# Designing a minibinder against a STAS-like domain

The target is a STAS-like domain-containing protein from Roseibium sp.

Target sequence: MDIVVRNIVPNCDTNADGALIKAALTEHLCADRLVTVDFSGINNVTSSFVNTAFLELIEEFGARKFKSVVSVANATKQTADMIKRRVTGQTGKLASVA

Starting binder sequence: SSAERAIRTIFKHSVANPEQERRARYVIRLILEPRFGPNVVFTDEDFRELRAAYEAGDREFFRRFFEAREQ

Computed backbone of the complex, before any changes:
Amino acid sequence: MDIVVRNIVPNCDTNADGALIKAALTEHLCADRLVTVDFSGINNVTSSFVNTAFLELIEEFGARKFKSVVSVANATKQTADMIKRRVTGQTGKLASVA
Amino acid sequence: SSAERAIRTIFKHSVANPEQERRARYVIRLILEPRFGPNVVFTDEDFRELRAAYEAGDREFFRRFFEAREQ
Repeated sequence: MDIVVRNIVPNCDTNADGALIKAALTEHLCADRLVTVDFSGINNVTSSFVNTAFLELIEEFGARKFKSVVSVANATKQTADMIKRRVTGQTGKLASVA
Repeated sequence: SSAERAIRTIFKHSVANPEQERRARYVIRLILEPRFGPNVVFTDEDFRELRAAYEAGDREFFRRFFEAREQ
């Protein structure tokens, strides 16, 4: 099942933009239902967007589960690197999660 | 439930303008359809009631809203 980012928000600039993506992903993560987030048409993302849309879920569900459920498609290098940085940071810092 | 939490996330970060409301309604439908089926009814009035309940801190309304749709 695909979530097409541009169908939900015109750009990935704010935490409000990120919250919509977070909300769309939450049920998939709870149900272990594979989902692809399609960034077609999105040229870049902000830290506010990525932190709200992805980092909050990574912190809540853990990096391993997040990676097993959520795939990213058609992302620019900048977007992919920003997401990967949050996943990698959580893998090394899981001691702060209860 | 995870659906309740997802919808509260939308309202927590939302801004009060018509465009953001359309996007929120669309995402709420994406949240509801896998859980309650493709024929789930979610009207503009349902959206406004959920938003009002969120703003009032009325978690009982949220719970009743989901229970009414679970069949």

All structures and outcomes here are computed predictions, and none has been tested by experiment.

## Helix 1 and its surroundings

What happens to the starting binder with isoleucine in place of Ser14 and glycine in place of both Val15 and Glu49, three residues with no steady target contact?

The mutant is far superior by the score and becomes the reference, the design on which further substitutions are made and judged. In the loop after helix 1, Ile14 just grazes the target's Leu20, while neither glycine makes a lasting contact. A nonpolar side chain should suit leucine, but so light a touch hardly explains so large a gain.

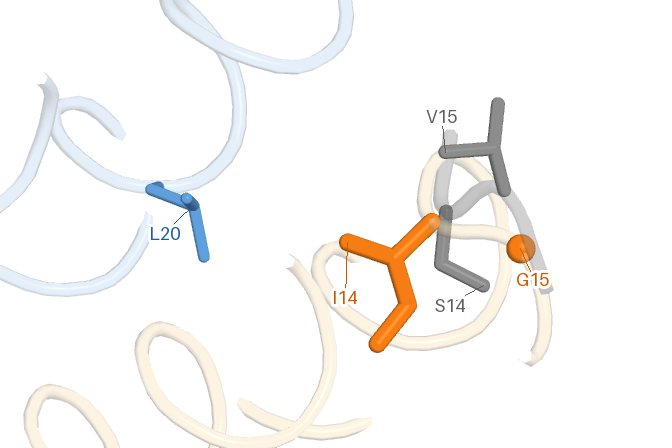
Isoleucine at binder position 14 and glycine at 15 with target Leu20, showing old side chains in gray, new ones in orange and target residues in blue. Only one of the repeated predictions is pictured each time, with dashes for its possible hydrogen bonds; the text goes by what most predictions agree on, which may be fewer bonds.

The binder's Thr9 rests on target Ala19 and Lys22, its His13 on Asn15, Ala16 and Ala19, and its Arg23 on Ile8, Pro10 and Leu20. How does it fare with tyrosine in place of Thr9, leucine in place of His13 and tryptophan in place of Arg23?

By the score it is far inferior, and the reference stays. No reliable bound arrangement is predicted. The two large rings may crowd the interface, though no single substitution can be blamed.

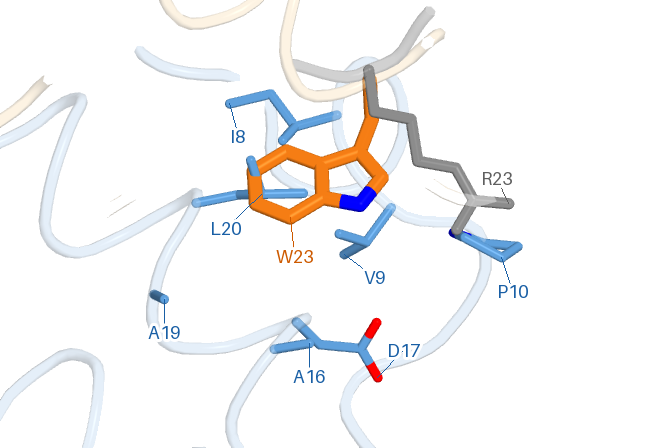
Tryptophan in place of Arg23, overlaid on the reference's pose near target Ile8, Pro10 and Leu20.

In helix 1, Ala3 makes a backbone hydrogen bond to target Glu27, and Ala6 lies against target Ala23 and Thr26. What follows from leucine in place of Ala3 and phenylalanine in place of Ala6?

This mutant is far inferior to the reference and is dropped. Its position on the target is uncertain. Alanines let helices approach closely, so added bulk at either site may hold them apart.

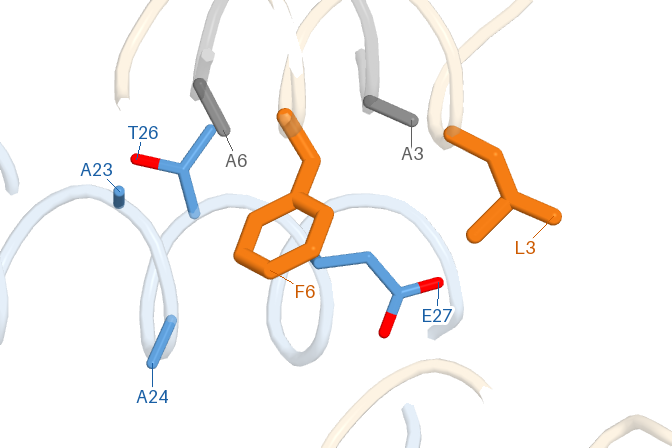
Leucine at binder position 3 and phenylalanine at 6, with target Ala23, Ala24, Thr26 and Glu27.

## Helix 2 and the target's helical face

Binder Ile10 contacts target Leu20 and Ala23, while Pro34, in helix 2, only brushes target Arg33. What is the effect of valine in place of Ile10 and alanine in place of Pro34?

The result is superior by the score, and both substitutions are carried forward. Val10 keeps only Leu20, while Ala34 settles against target Glu27 and His28 and makes a backbone hydrogen bond to Arg33. The binder shifts: its Thr9 trades target Lys22 for Ala23, and its His13 and Ile14 close on Leu20. Its Ser2 leaves target Cys30, and its Arg5 loses a salt bridge to Glu60. Removing a proline may let helix 2 seat better, although the valine could also contribute.

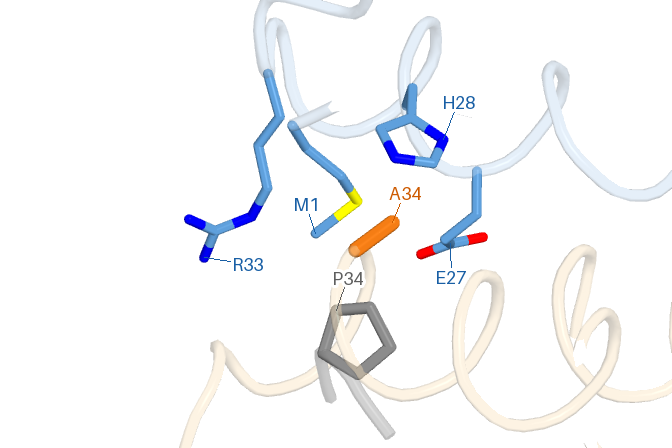
Alanine in place of Pro34, with target Met1, Glu27, His28 and Arg33.

Binder Ala34 now touches target Glu27, His28 and Arg33, and its neighbor Arg35 lies against Glu27 in a salt bridge. What comes of tyrosine in place of Ala34 and glutamate in place of Arg35?

The mutant proves far inferior and is not kept. Tyr34 still meets Glu27 and His28 but lacks the hydrogen bond, and Glu35 puts a negative charge beside Glu27. The binder shifts, rearranging the contacts of helix 1. Exchanging attraction for repulsion is a likely cause, perhaps along with the tyrosine's bulk.

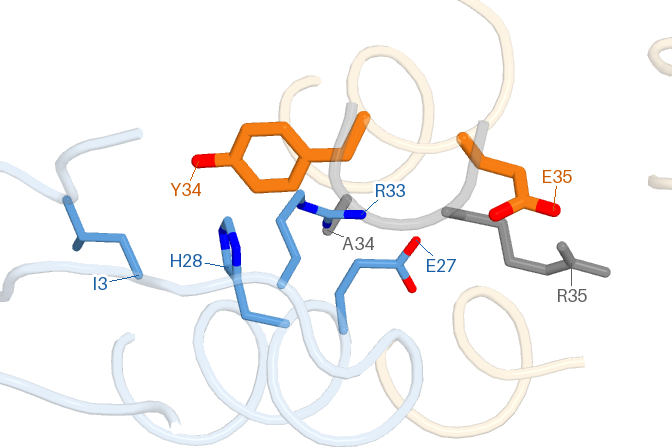
Tyrosine at binder position 34 and glutamate at 35, with target Ile3, Glu27, His28 and Arg33.

Also in helix 2, Glu21 has no steady target partner, and Val27 touches target Ile8. How do glutamine in place of Glu21 and alanine in place of Val27 compare?

They give a superior score, making this mutant the reference. Ala27 still touches Ile8, and Gln21 stays off the target. A smaller side chain may let the helix sit closer, or losing a charge may help, but the contacts do not settle the matter.

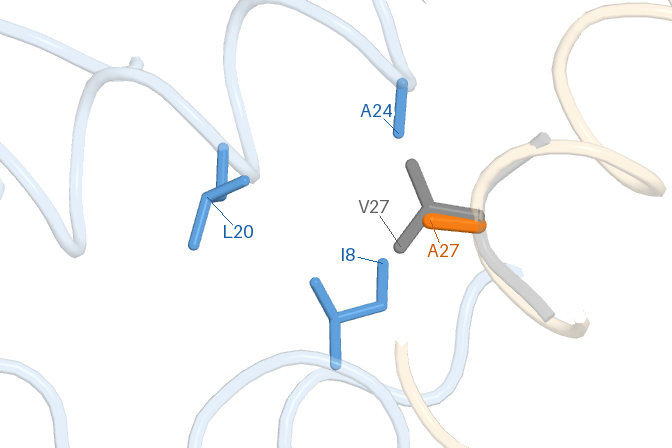
Alanine in place of Val27, with target Ile8, Leu20 and Ala24.

Binder Ser2 hydrogen-bonds to target Glu27, and binder Ala34 meets Glu27, His28 and Arg33. What about isoleucine in place of Ser2 and phenylalanine in place of Ala34?

The score marks this mutant as far inferior, so the reference stands. It cannot be placed on the target with confidence. Isoleucine lacks serine's hydrogen-bonding hydroxyl, and phenylalanine may be too large for position 34, as tyrosine may have been.

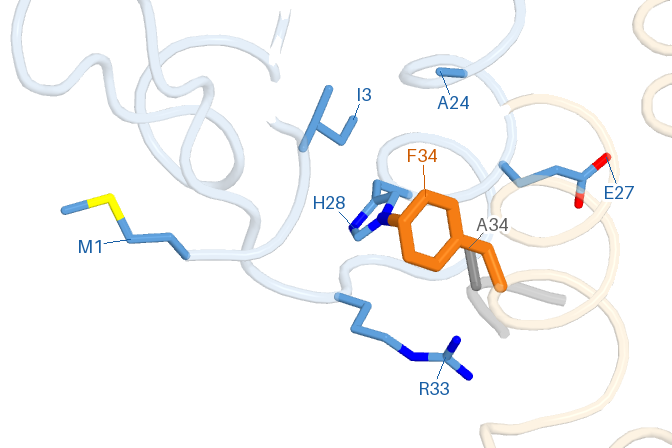
Phenylalanine in place of Ala34, near target Glu27, His28 and Arg33.

## The contact helices and their scaffold

Binder Ile7, Ala16 and Glu70 make no lasting target contact. How does the design respond to leucine in place of Ile7, proline in place of Ala16 and alanine in place of Glu70?

It is about level with the reference, which is retained. The new residues, in helix 1, a loop and helix 4, also stay clear of the target, which probably explains the indifference.

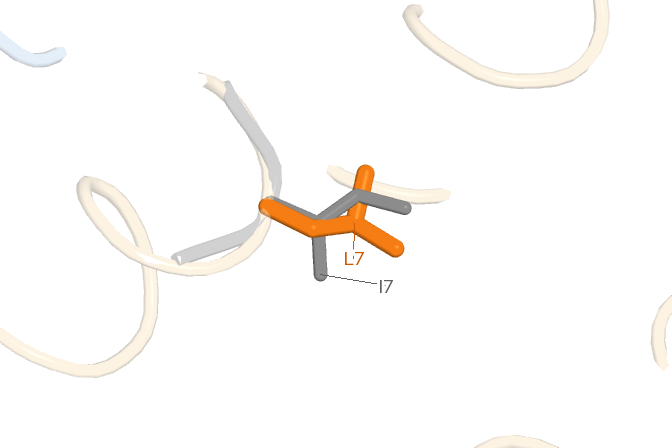
Leucine in place of Ile7, with no target residue close enough to draw.

Binder Ala6 rests on target Ala23, and binder Ala27 on target Ile8. Where do phenylalanine in place of Ala6 and valine in place of Ala27 leave the design?

It is inferior by the score, and both alanines stay. Phe6 reaches target Ala23 and Thr26, and Val27 keeps Ile8. However, binder Thr9 loses target Ala19 and Ala23, and binder Arg23 comes near the like charge of target Arg6. The ring may pry helix 1 away, but the valine also reverses part of an earlier favorable pair.

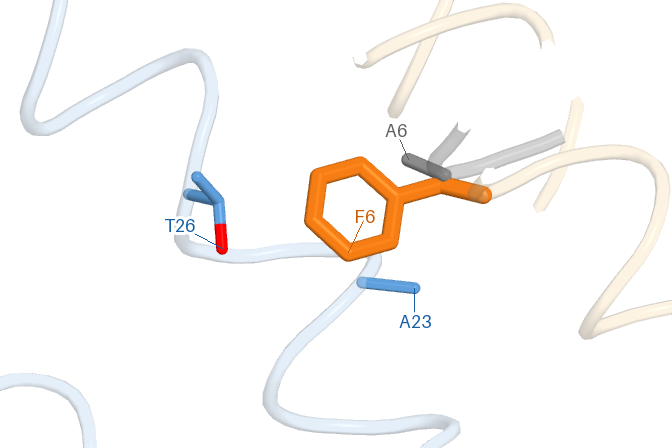
Phenylalanine in place of Ala6, with target Ala23 and Thr26.

In helix 4, neither Phe61 nor Phe66 steadily touches the target. What results from tyrosine in place of Phe61 and leucine in place of Phe66?

The score is essentially unchanged, and neither is adopted. Both new side chains remain outside the interface, and the fold seems to tolerate these conservative exchanges.

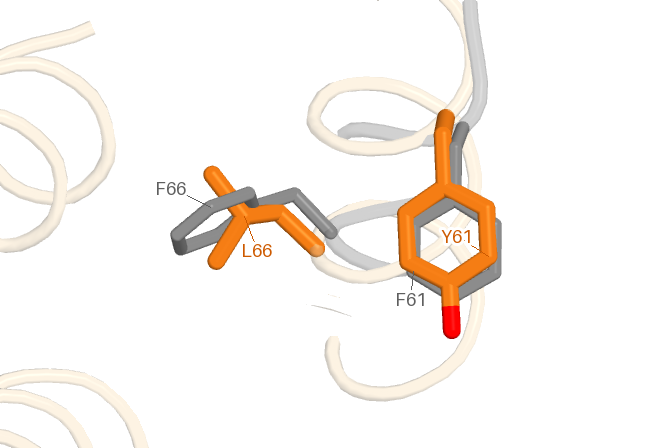
Tyrosine at binder position 61 and leucine at 66, with no target residue near enough to show.

Binder Ala6 and Ile31 both contact target Ala23. Binder Arg23 lies along target Asn7, Ile8 and Pro10 and hydrogen-bonds to the backbone of Arg6. What happens with methionine in place of Ala6, valine in place of Arg23 and tyrosine in place of Ile31?

A far inferior mutant results, and it is set aside. No dependable binding pose emerges. Valine cannot supply arginine's reach or side-chain hydrogen bond, and the two larger residues may crowd target Ala23.

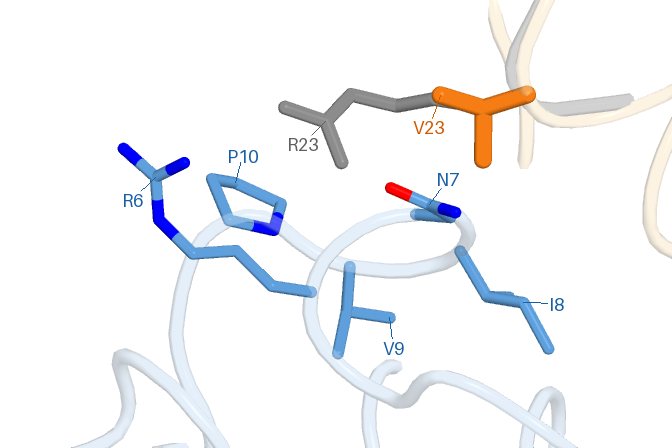
Valine in place of Arg23, overlaid on the reference's pose beside target Arg6 through Pro10.

Arg29 in helix 2 and Phe47 in helix 3 have no regular partner on the target. How do glutamine in place of Arg29 and tyrosine in place of Phe47 perform?

The mutant roughly ties with the reference and does not replace it. Neither new residue engages the target, suggesting that even a contact helix has tolerant positions.

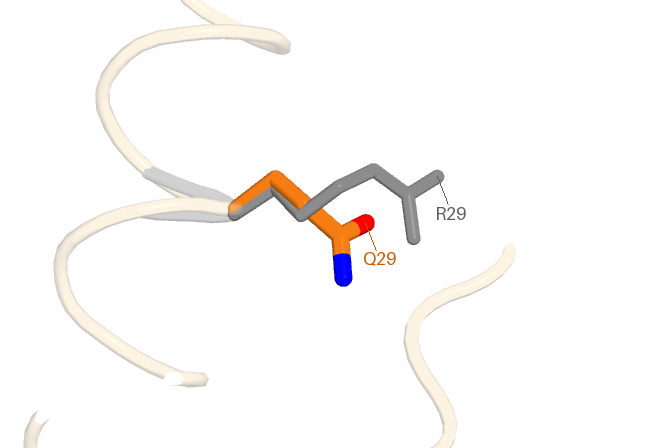
Glutamine in place of Arg29, with no target residue within drawing range.

## The target's N-terminal segment and the wider binder

Binder Tyr26 hydrogen-bonds to the backbone of target Val4 and leans on Asn7 and Ile8, while binder Ala6 meets target Ala23. What do glutamate in place of Ala6 and phenylalanine in place of Tyr26 bring?

By the score, the pair is far inferior and is discarded. The predicted placement is unreliable. Phenylalanine lacks the hydroxyl that presumably bonds to the target's strand, and glutamate brings size and charge to a nonpolar contact. Either could account for the loss.

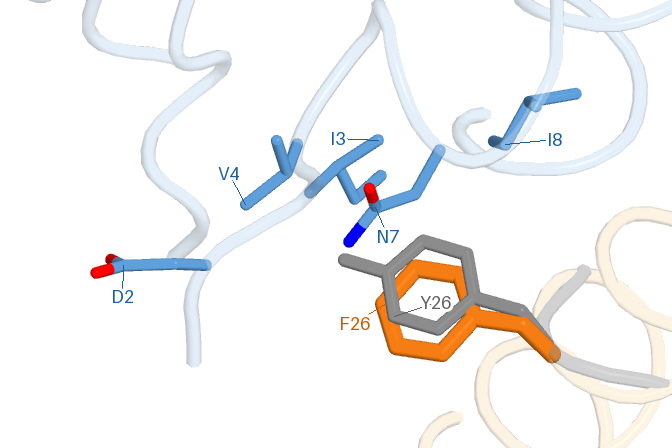
Phenylalanine in place of Tyr26, overlaid on the reference's pose near target Val4, Asn7 and Ile8.

Binder Val41, Gly49 and Glu70 lie outside the interface. What is the outcome with arginine in place of Val41, lysine in place of Gly49 and alanine in place of Glu70?

Mutant and reference score about alike, so the reference remains. None of the new residues finds a steady target partner, and extra positive charge at these sites appears to matter little.

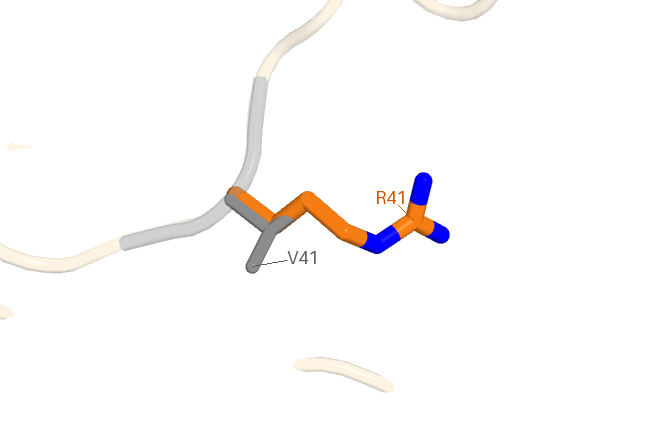
Arginine in place of Val41, with no target residue close enough to appear.

Binder Ala24 sits in helix 2 and, like Glu70, has no steady target contact. How does a mutant with glycine in place of Ala24 and alanine in place of Glu70 compare?

It comes out inferior and is not carried forward. Neither new residue contacts the target, though binder His13, Arg23 and Ile31 gain contacts with target Ala19, Val9 and Ala24, respectively. Since Ala70 appears in two neutral mutants, suspicion falls on the glycine, whose flexibility may destabilize helix 2.

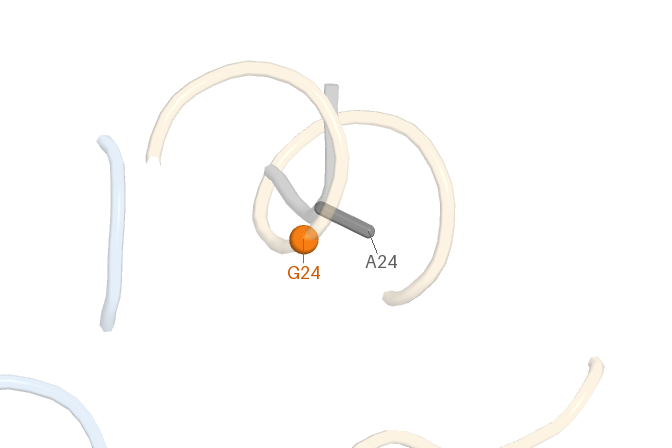
Glycine in place of binder Ala24, with no target residue near enough to draw.

What follows from proline in place of Ala16 and arginine in place of Val41, two binder loop residues that do not engage the target?

The score barely moves, and the reference is kept. Both positions stay out of contact, in keeping with the earlier neutral mutants that contain these substitutions.

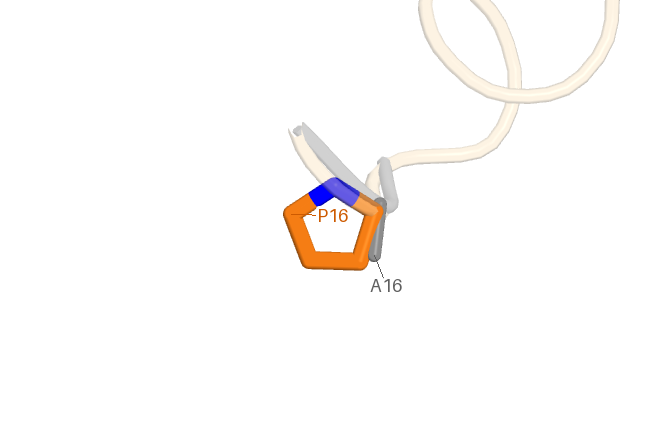
Proline in place of binder Ala16, with no target residue in range.

Binder Arg23 bonds to the backbone of target Arg6 and touches Asn7, Ile8 and Pro10, while binder Glu33 rests on target Met1. What about tyrosine in place of both Arg23 and Glu33?

This mutant is far inferior by the score and is dropped. Tyr23 keeps Asn7 and Ile8 but loses Pro10 and the hydrogen bond. Tyr33 touches target Met1 and Arg33, and binder Ile31 loses target Ala23. A rigid ring probably cannot mimic arginine's long, flexible hydrogen-bond donor, though Tyr33 may share the blame.

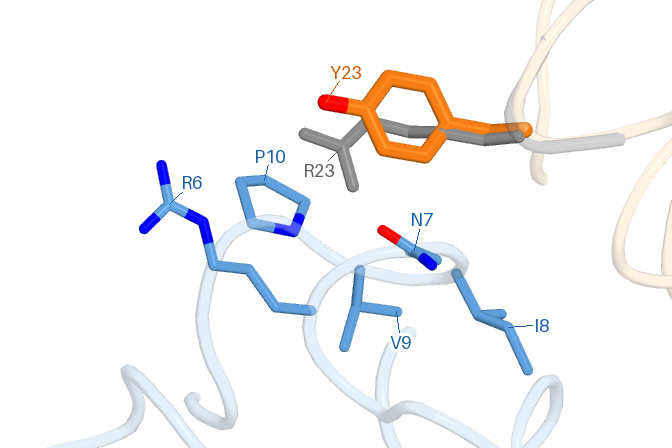
Tyrosine in place of Arg23, with target Arg6 through Pro10.

Binder Val10 contacts target Leu20, and binder Ala34 meets Glu27, His28 and Arg33. How do proline in place of Val10 and leucine in place of Ala34 fare?

Their score is far inferior, leaving the reference unchanged. No trustworthy bound pose is found. Proline probably disrupts helix 1, and leucine may overfill the space that alanine occupies.

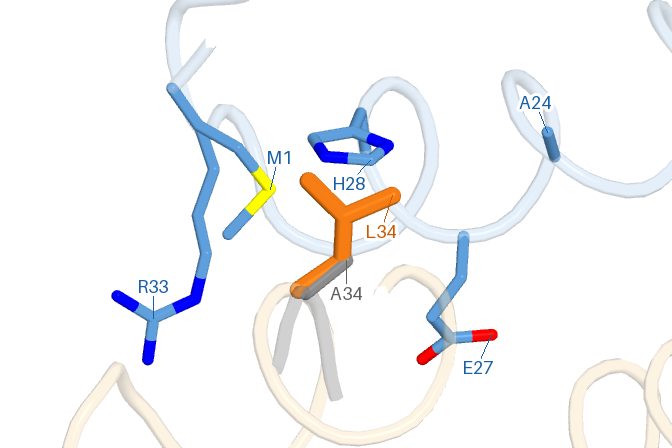
Leucine in place of Ala34, overlaid on the reference's pose near target Glu27, His28 and Arg33.

## The whole interface

The best design overall has this sequence: SSAERAIRTVFKHIGANPEQQRRARYAIRLILEARFGPNVVFTDEDFRGLRAAYEAGDREFFRRFFEAREQ

It carries Val10, Ile14, Gly15, Gln21, Ala27, Ala34 and Gly49. It is far superior to the start by the score, and its interface is predicted with confidence.

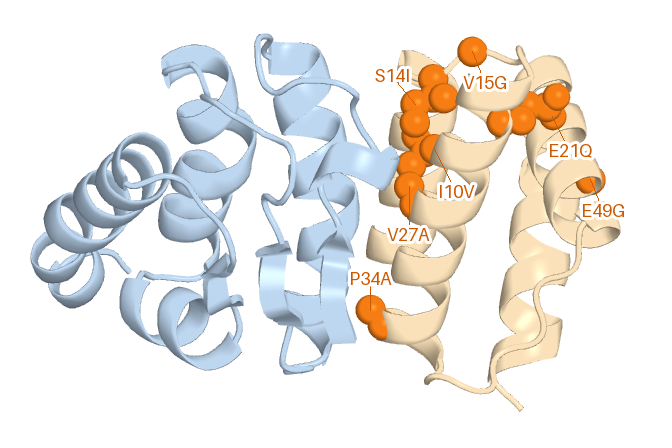
The final complex, with the target pale blue, the binder pale orange and side chains that differ from the start as orange spheres.

The predictions favor two binder helices lying close against the target. Along helix 1 and the following loop, Ser2 and Ala3 hydrogen-bond to target Glu27, compact Ala6 and Thr9 meet target Ala23, and Val10, His13 and Ile14 gather around target Leu20.

In helix 2, they favor long hydrogen-bond donors, Arg23 and Tyr26, to reach the target's backbone at Arg6 and Val4. Nonpolar Ala27, Leu30 and Ile31 cover target Ile8, Met1, Ile3 and Ala23. A small Ala34 fits against target Glu27 and His28, and a positive Arg35 pairs with that glutamate.

Because every mutant combines substitutions, these preferences are inferences. Positions outside the interface are mostly tolerant. The predictions argue against bulk at binder positions 6 and 34, negative charge beside target Glu27, loss of the donors at 23 and 26, and proline or glycine within the contact helices.